The starting design is a 64-residue minibinder whose five strands and their loops lie against a fimbrial protein from Gammaproteobacteria.

Target: MKLRIALLAAICISSCASAYAQDTSADLQINGTVNNTESACALSLSSSALALKAVNVSALPAQGGDSVDVSHTDSLGIRMVGDKCKTTGLKFIGNTDKTEGNTLLNSLTADTSAKGVGVGVYNAYGHAIDFSQTLAPSWTVFNGNYAIYMRLVKLTGETPTMGDVQSSLTVQLENL

Starting design: MIEELKIQFKKGDNIVEIYFIKDGDTLTIITNIITKKKSSAFVQKINLKTGEIETRPLSGLIKQ

Modelled complex:
Amino acid sequence: MKLRIALLAAICISSCASAYAQDTSADLQINGTVNNTESACALSLSSSALALKAVNVSALPAQGGDSVDVSHTDSLGIRMVGDKCKTTGLKFIGNTDKTEGNTLLNSLTADTSAKGVGVGVYNAYGHAIDFSQTLAPSWTVFNGNYAIYMRLVKLTGETPTMGDVQSSLTVQLENL
Amino acid sequence: MIEELKIQFKKGDNIVEIYFIKDGDTLTIITNIITKKKSSAFVQKINLKTGEIETRPLSGLIKQ
């Protein structure tokens, strides 16, 4: 009886993350892909998974946006190493919304999952990443360190509901 | 051997960054244009033996 109660309490504690308090939260799986067979530019990610900050449904920002303040936004470090990285771009691949094409959709389909909510992805200037285009390298990036920033956002034309969000993002090298 | 030249113009919130990379007979020119509202870029690849030029639009990504 005490062990069963302790296991239930432990499960409740681990599942009592803010996601159950009218908040929307996300676990984002991130995959890196090297498509250069010569290994002239190597890709490494600071994490293979991110847990984004929970946000009250009523406080969700709109998807996209100009000059988003990313200074307190969850981030992914992207490291590129090798001589050919200077002519290697980054392509981001994911299941994006059909309206603006700038937001990763929720892969969860349960009735209790968040609806009308996705994951916005931004560069360091607060500009939404265009998933249809490869991102250019920048010569101001010595040692090849980049960052992208992610936040939960409301999808245009939809009414957001609370619940969990899961998405995935693939980061792929592309020879330019 | 890779040879490179880098040029940056910066005025206020606007940045134009031009990056020339020569690798053998291929000259690659990457232009990043950053304004307050958007990041854009393009790449031009020049075959130095034939003079052929290919231009492709990209998005800009500049390190923090």

Every structure and binding outcome here comes from prediction, not measurement.

The binder's first two strands reach target K86, T87 and W139, and S39 in strand 4 hydrogen-bonds to target N123 and H127. In strand 5, R56 forms a salt bridge with target E174, while S59 pairs backbone to backbone with target T134 and A136. The tail that follows rests on target Y125, L135 and Y146. Each variant changes the running best, which at first is this design.

Consider I30V, K36R and K63E together. Predicted affinity is about level with the running best. Binder E63 gains a hydrogen bond to the backbone of target A147 and leans on Y146, but the shorter V30 gives up target P137. R36 keeps the same backbone hydrogen bonds as the lysine. Gains and losses may cancel, and the changes are not kept.

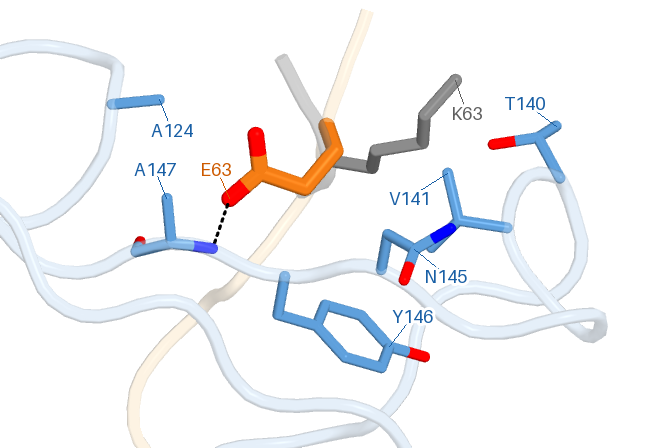
K63E near target T140, Y146 and A147, with the old side chain gray, the new one orange and target residues blue. Each close-up shows one of several predicted models, with close polar atoms joined by dashes; the description keeps to bonds found in a majority of the models.

The combination E17L, N32D and A41V renders the binder less potent in the prediction. Binder E17 had hydrogen-bonded to target W139, which a leucine side chain cannot do, while N32 and A41 only grazed the target around A136. The variant cannot be placed reliably on the target, so the cause stays uncertain.

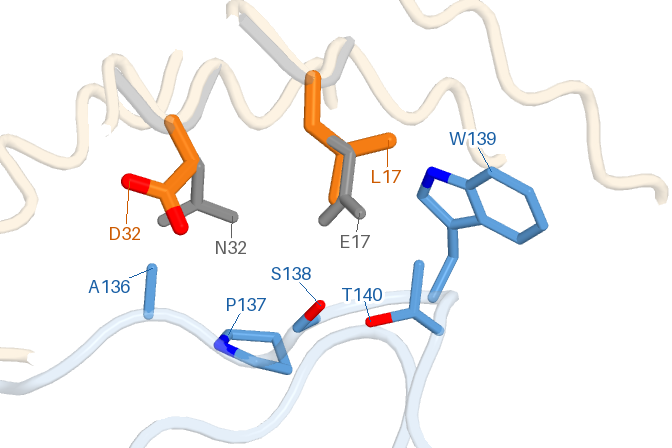
E17L and N32D laid onto the earlier pose, beside target A136, P137 and W139.

In our computational screen, S59Q is predicted to strengthen binding greatly. The serine hydrogen-bonded to target Q133. Glutamine preserves the strand pairing, hydrogen-bonds to the backbones of target D130 and Q133, and lies against both residues and L135. Its longer side chain probably brings the amide to backbone groups that serine cannot reach. This variant becomes the running best.

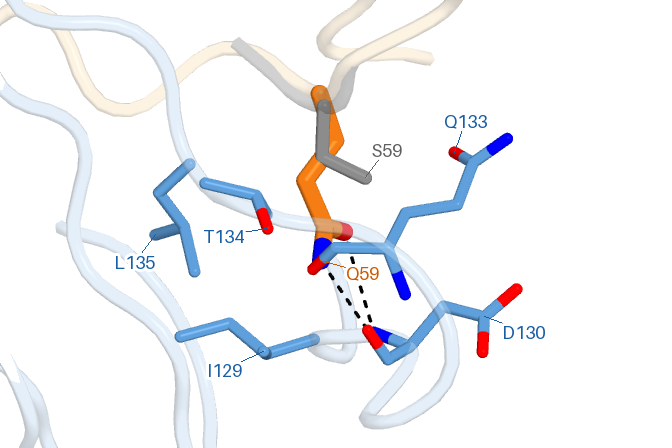
S59Q among target D130, Q133, T134 and L135.

Consider Q8K, L61A and K63E. Relative to the running best, predicted affinity is raised. Binder position 8 lets go of target W139. At 61, alanine loses the leucine's contacts with target N123 and Y146, keeps L135 and adds a backbone hydrogen bond to S138. Position 63 moves from target A124 to T140, Y146 and the backbone of A147. A better-seated tail may explain the gain, though no single change can be credited. All three are carried forward.

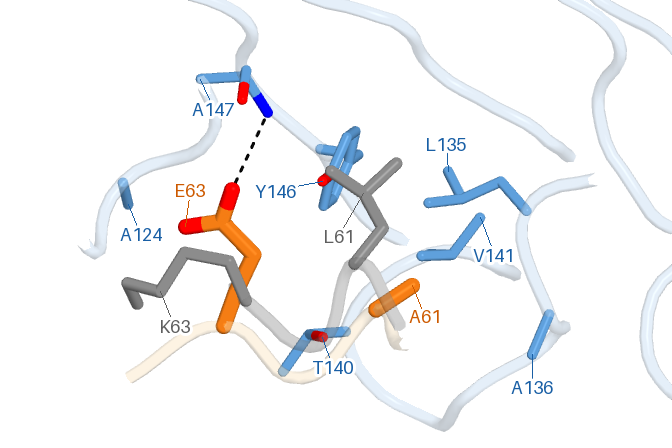
L61A and K63E near target L135, T140, Y146 and A147.

Together, A61I, E63K and Q64A render the binder less potent, as modelled. The branched I61 only brushes the target, where alanine sat against target L135. K63 trades the glutamate's hydrogen bonds for contact with target A124 and Y125, and A64 loses the glutamine's hold on Y125. This again suggests that the seating of the tail matters.

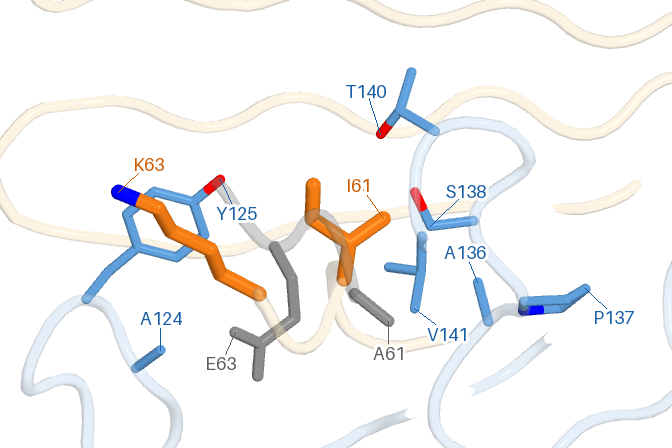
A61I and E63K near target A124, Y125, S138 and T140.

E17Y is predicted to weaken binding. In the running best, binder E17 only skims target S138 and W139, and the tyrosine finds no lasting partner. Elsewhere, binder I15 loses target Y125 and binder E63 loses target Y146, although other contacts form. The ring may disturb its neighbours while adding nothing itself.

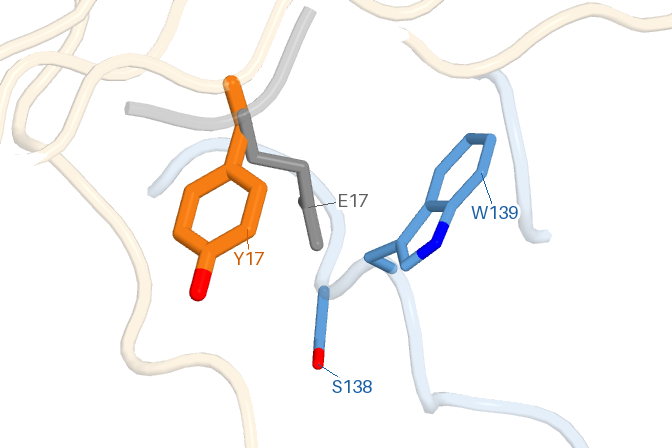
E17Y beside target S138 and W139.

Consider V43L, in strand 4. Computed affinity is essentially neither raised nor lowered. Valine had no stable contact, and leucine just reaches target L176. Binder L58 meanwhile loses that same residue, and binder K8 picks up target W139. The extra carbon seems only to reshuffle contacts, and valine stays.

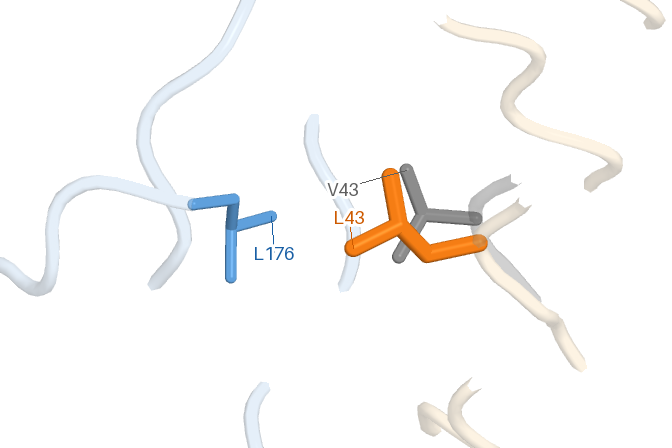
V43L beside target L176.

The set E17Y, Y19N and I62P renders the binder more potent in the prediction. Binder Y19 had rested on target K86 and W139; with the smaller asparagine there, Y17 now lies against W139. Binder K8 also meets that ring, and K6 hydrogen-bonds to its backbone. In the tail, proline exchanges a backbone hydrogen bond to target Y125 for packing against N123 and Y125.

Since E17Y alone was unfavorable, its value may depend on room made at position 19. Alternatively, proline may supply the gain by stiffening the tail. All three changes enter the running best.

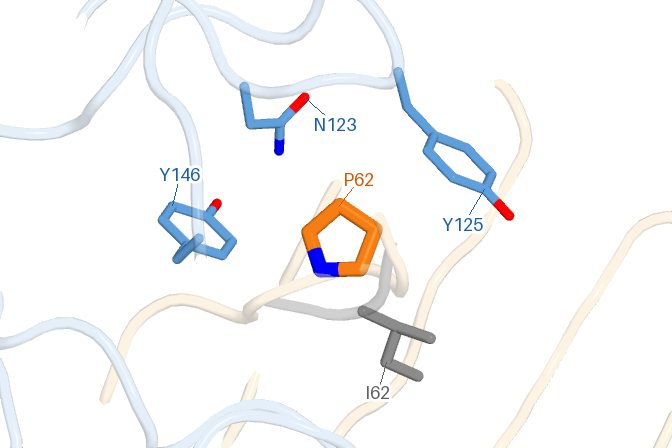
I62P near target N123, Y125 and Y146, with the old binder laid onto the new pose.

Our screen predicts that M1I weakens binding sharply. The methionine had no regular partner, and isoleucine merely grazes target V34 and N35. Yet the pose shifts: binder I2 leaves target D83, while the K6 hydrogen bond and K8 packing at target W139 disappear. The local contacts do not explain so large an effect.

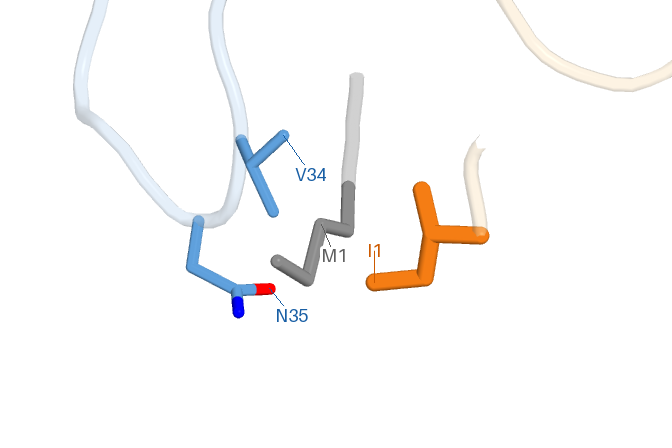
M1I near target V34 and N35, with the old binder laid onto the new pose.

Consider Q64M, at the other end of the chain. Predicted affinity falls far below the running best. Here the glutamine lies on target Y146 and A147 and hydrogen-bonds to the A147 backbone. Methionine holds neither residue, and the binder shifts, losing contacts at target D83, K86 and W139. The amide probably pins the tail in a way a nonpolar side chain cannot.

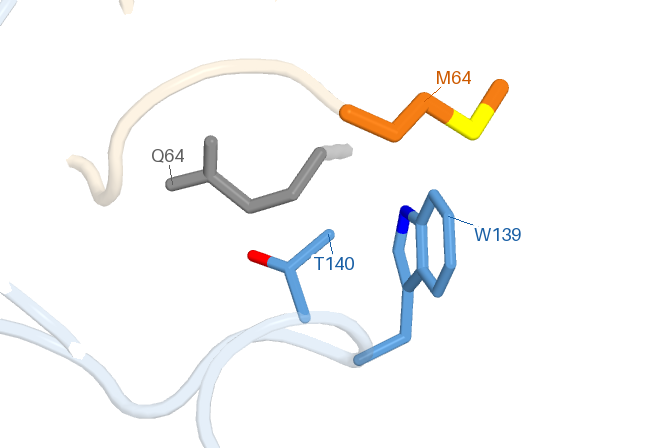
Q64M near target W139 and T140, with the old binder laid onto the new pose.

F9Y, R56V and A61L render the modelled binder much less potent. Binder position 9 has no settled contact before or after. Valine at 56 forfeits the salt bridge to target E174 and the hydrogen bond to T134. Leucine at 61 keeps target L135 and Y146 but loses S138, and binder Q64 loses its hydrogen bond. Either the missing charge or a crowded tail could be responsible.

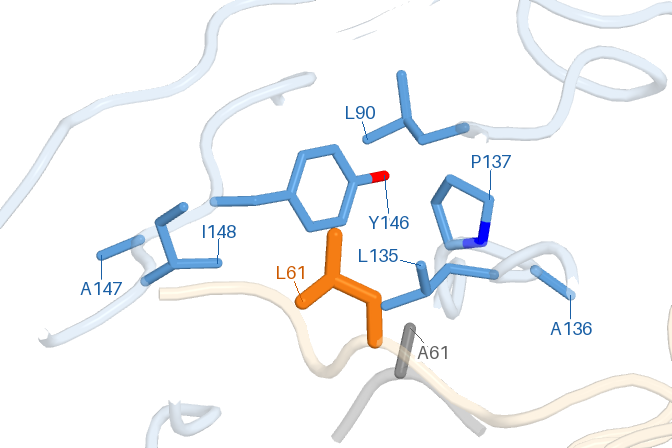
A61L among target L135, A136, Y146 and A147.

R56K, Q59S and A61L are predicted to weaken binding greatly. Lysine retains the salt bridge to target E174 but not arginine's hydrogen bond to T134. Serine retains the strand pairing but not glutamine's bonds to target D130 and Q133. With L61 present, binder Q64 again loses its bond to target A147. Keeping the charge and the backbone pairing is evidently not enough in this combination.

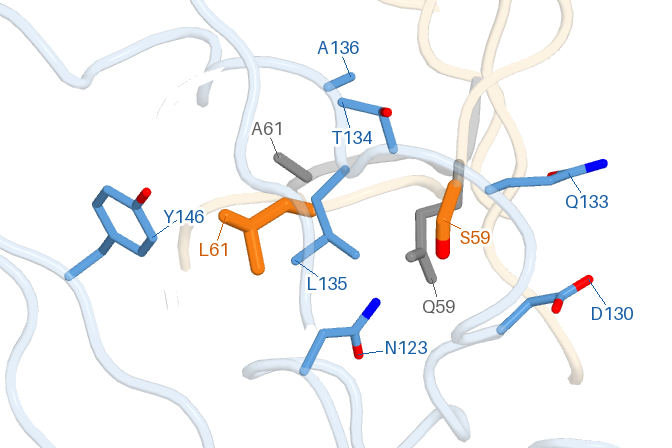
Q59S and A61L near target D130, Q133, L135 and Y146.

Consider I15L, in strand 2. Expected affinity stays about where it was. Both isomers make only glancing contact with target Y125, so the position of the branch appears to matter little. Isoleucine is retained.

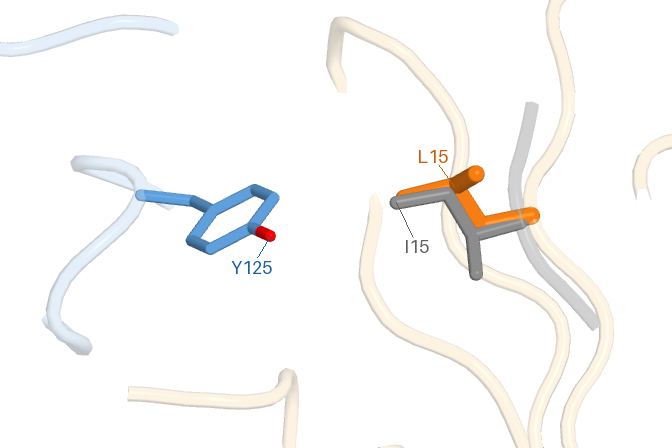
I15L beside target Y125.

I30V renders the binder far less potent in the prediction. Valine in strand 3 still touches target P137, but the following loop rearranges. Binder K36 and K38 lose their backbone hydrogen bonds to target H127, while binder K37 gains one and leaves target D66. The same change appeared in a neutral combination earlier, so its cost seems to depend on context, and the local contact does not account for it.

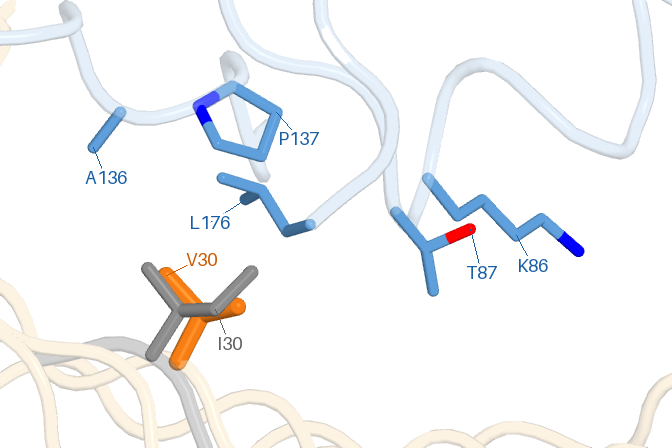
I30V near target T87, P137 and L176.

In the screen, S39N is predicted to weaken binding severely. Serine hydrogen-bonded to target N123 and H127, whereas asparagine keeps no stable contact. The pose moves, and contacts with target D83, K86 and W139 are lost too. The site probably fits a small hydroxyl too closely to accept a larger amide.

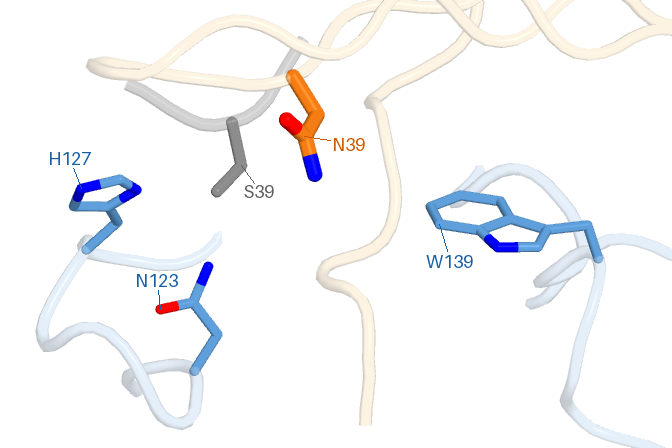
S39N with target N123, H127 and W139.

Consider L58T, A61L and E63H. Predicted affinity is greatly lowered. Binder L58 lay across target T134, A136 and L176; threonine offers only a hydrogen bond to the T134 backbone, and binder Q59 loses its pairing with that residue. L61 gains backbone bonds to target A136 and S138, and position 63 moves from target W139 to S138 and Y146. These additions may fail to repay the lost nonpolar packing, though the changes cannot be separated.

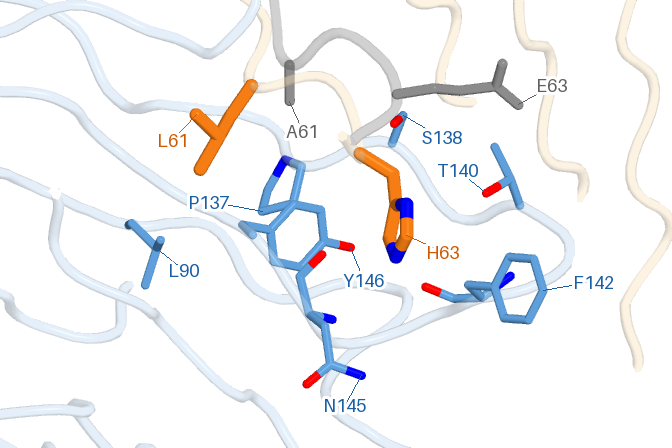
A61L and E63H near target P137, S138 and Y146.

The best design overall carries Q8K, E17Y, Y19N, S59Q, L61A, I62P and K63E. It is predicted to bind far better than the start, with a confidently modelled interface.

Final design: MIEELKIKFKKGDNIVYINFIKDGDTLTIITNIITKKKSSAFVQKINLKTGEIETRPLQGAPEQ

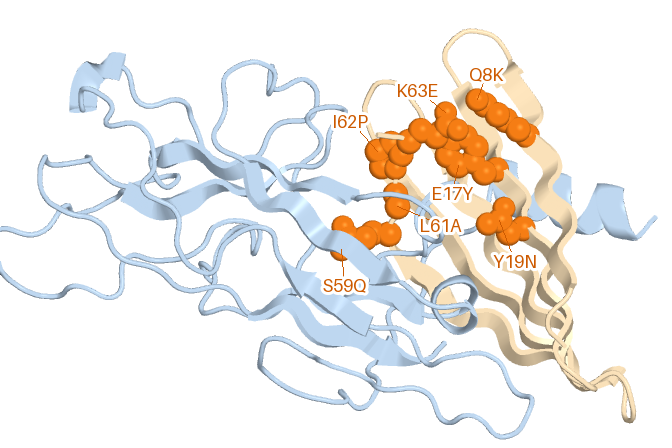
The final complex, with the target pale blue, the binder pale orange and side chains that differ from the start as orange spheres.

Against this target, the predictions favor a strand paired with target T134 and A136, with glutamine at binder position 59 reaching the target backbone at D130 and Q133. Single changes also support a small hydroxyl at binder 39, an amide at 64, isoleucine at 30 and, for unclear reasons, methionine at 1.

Grouped changes suggest, less firmly, arginine at binder 56 facing target E174, leucine at 58, and a tail with alanine at 61, proline at 62 and glutamate at 63. Tyrosine at binder 17, against target W139, is favored only alongside N19 and P62. The predictions argue against enlarging 39, removing the amide at 64 or restoring bulk at 61, although that last change always came with others. Conservative swaps at binder 15 and 43 offer little.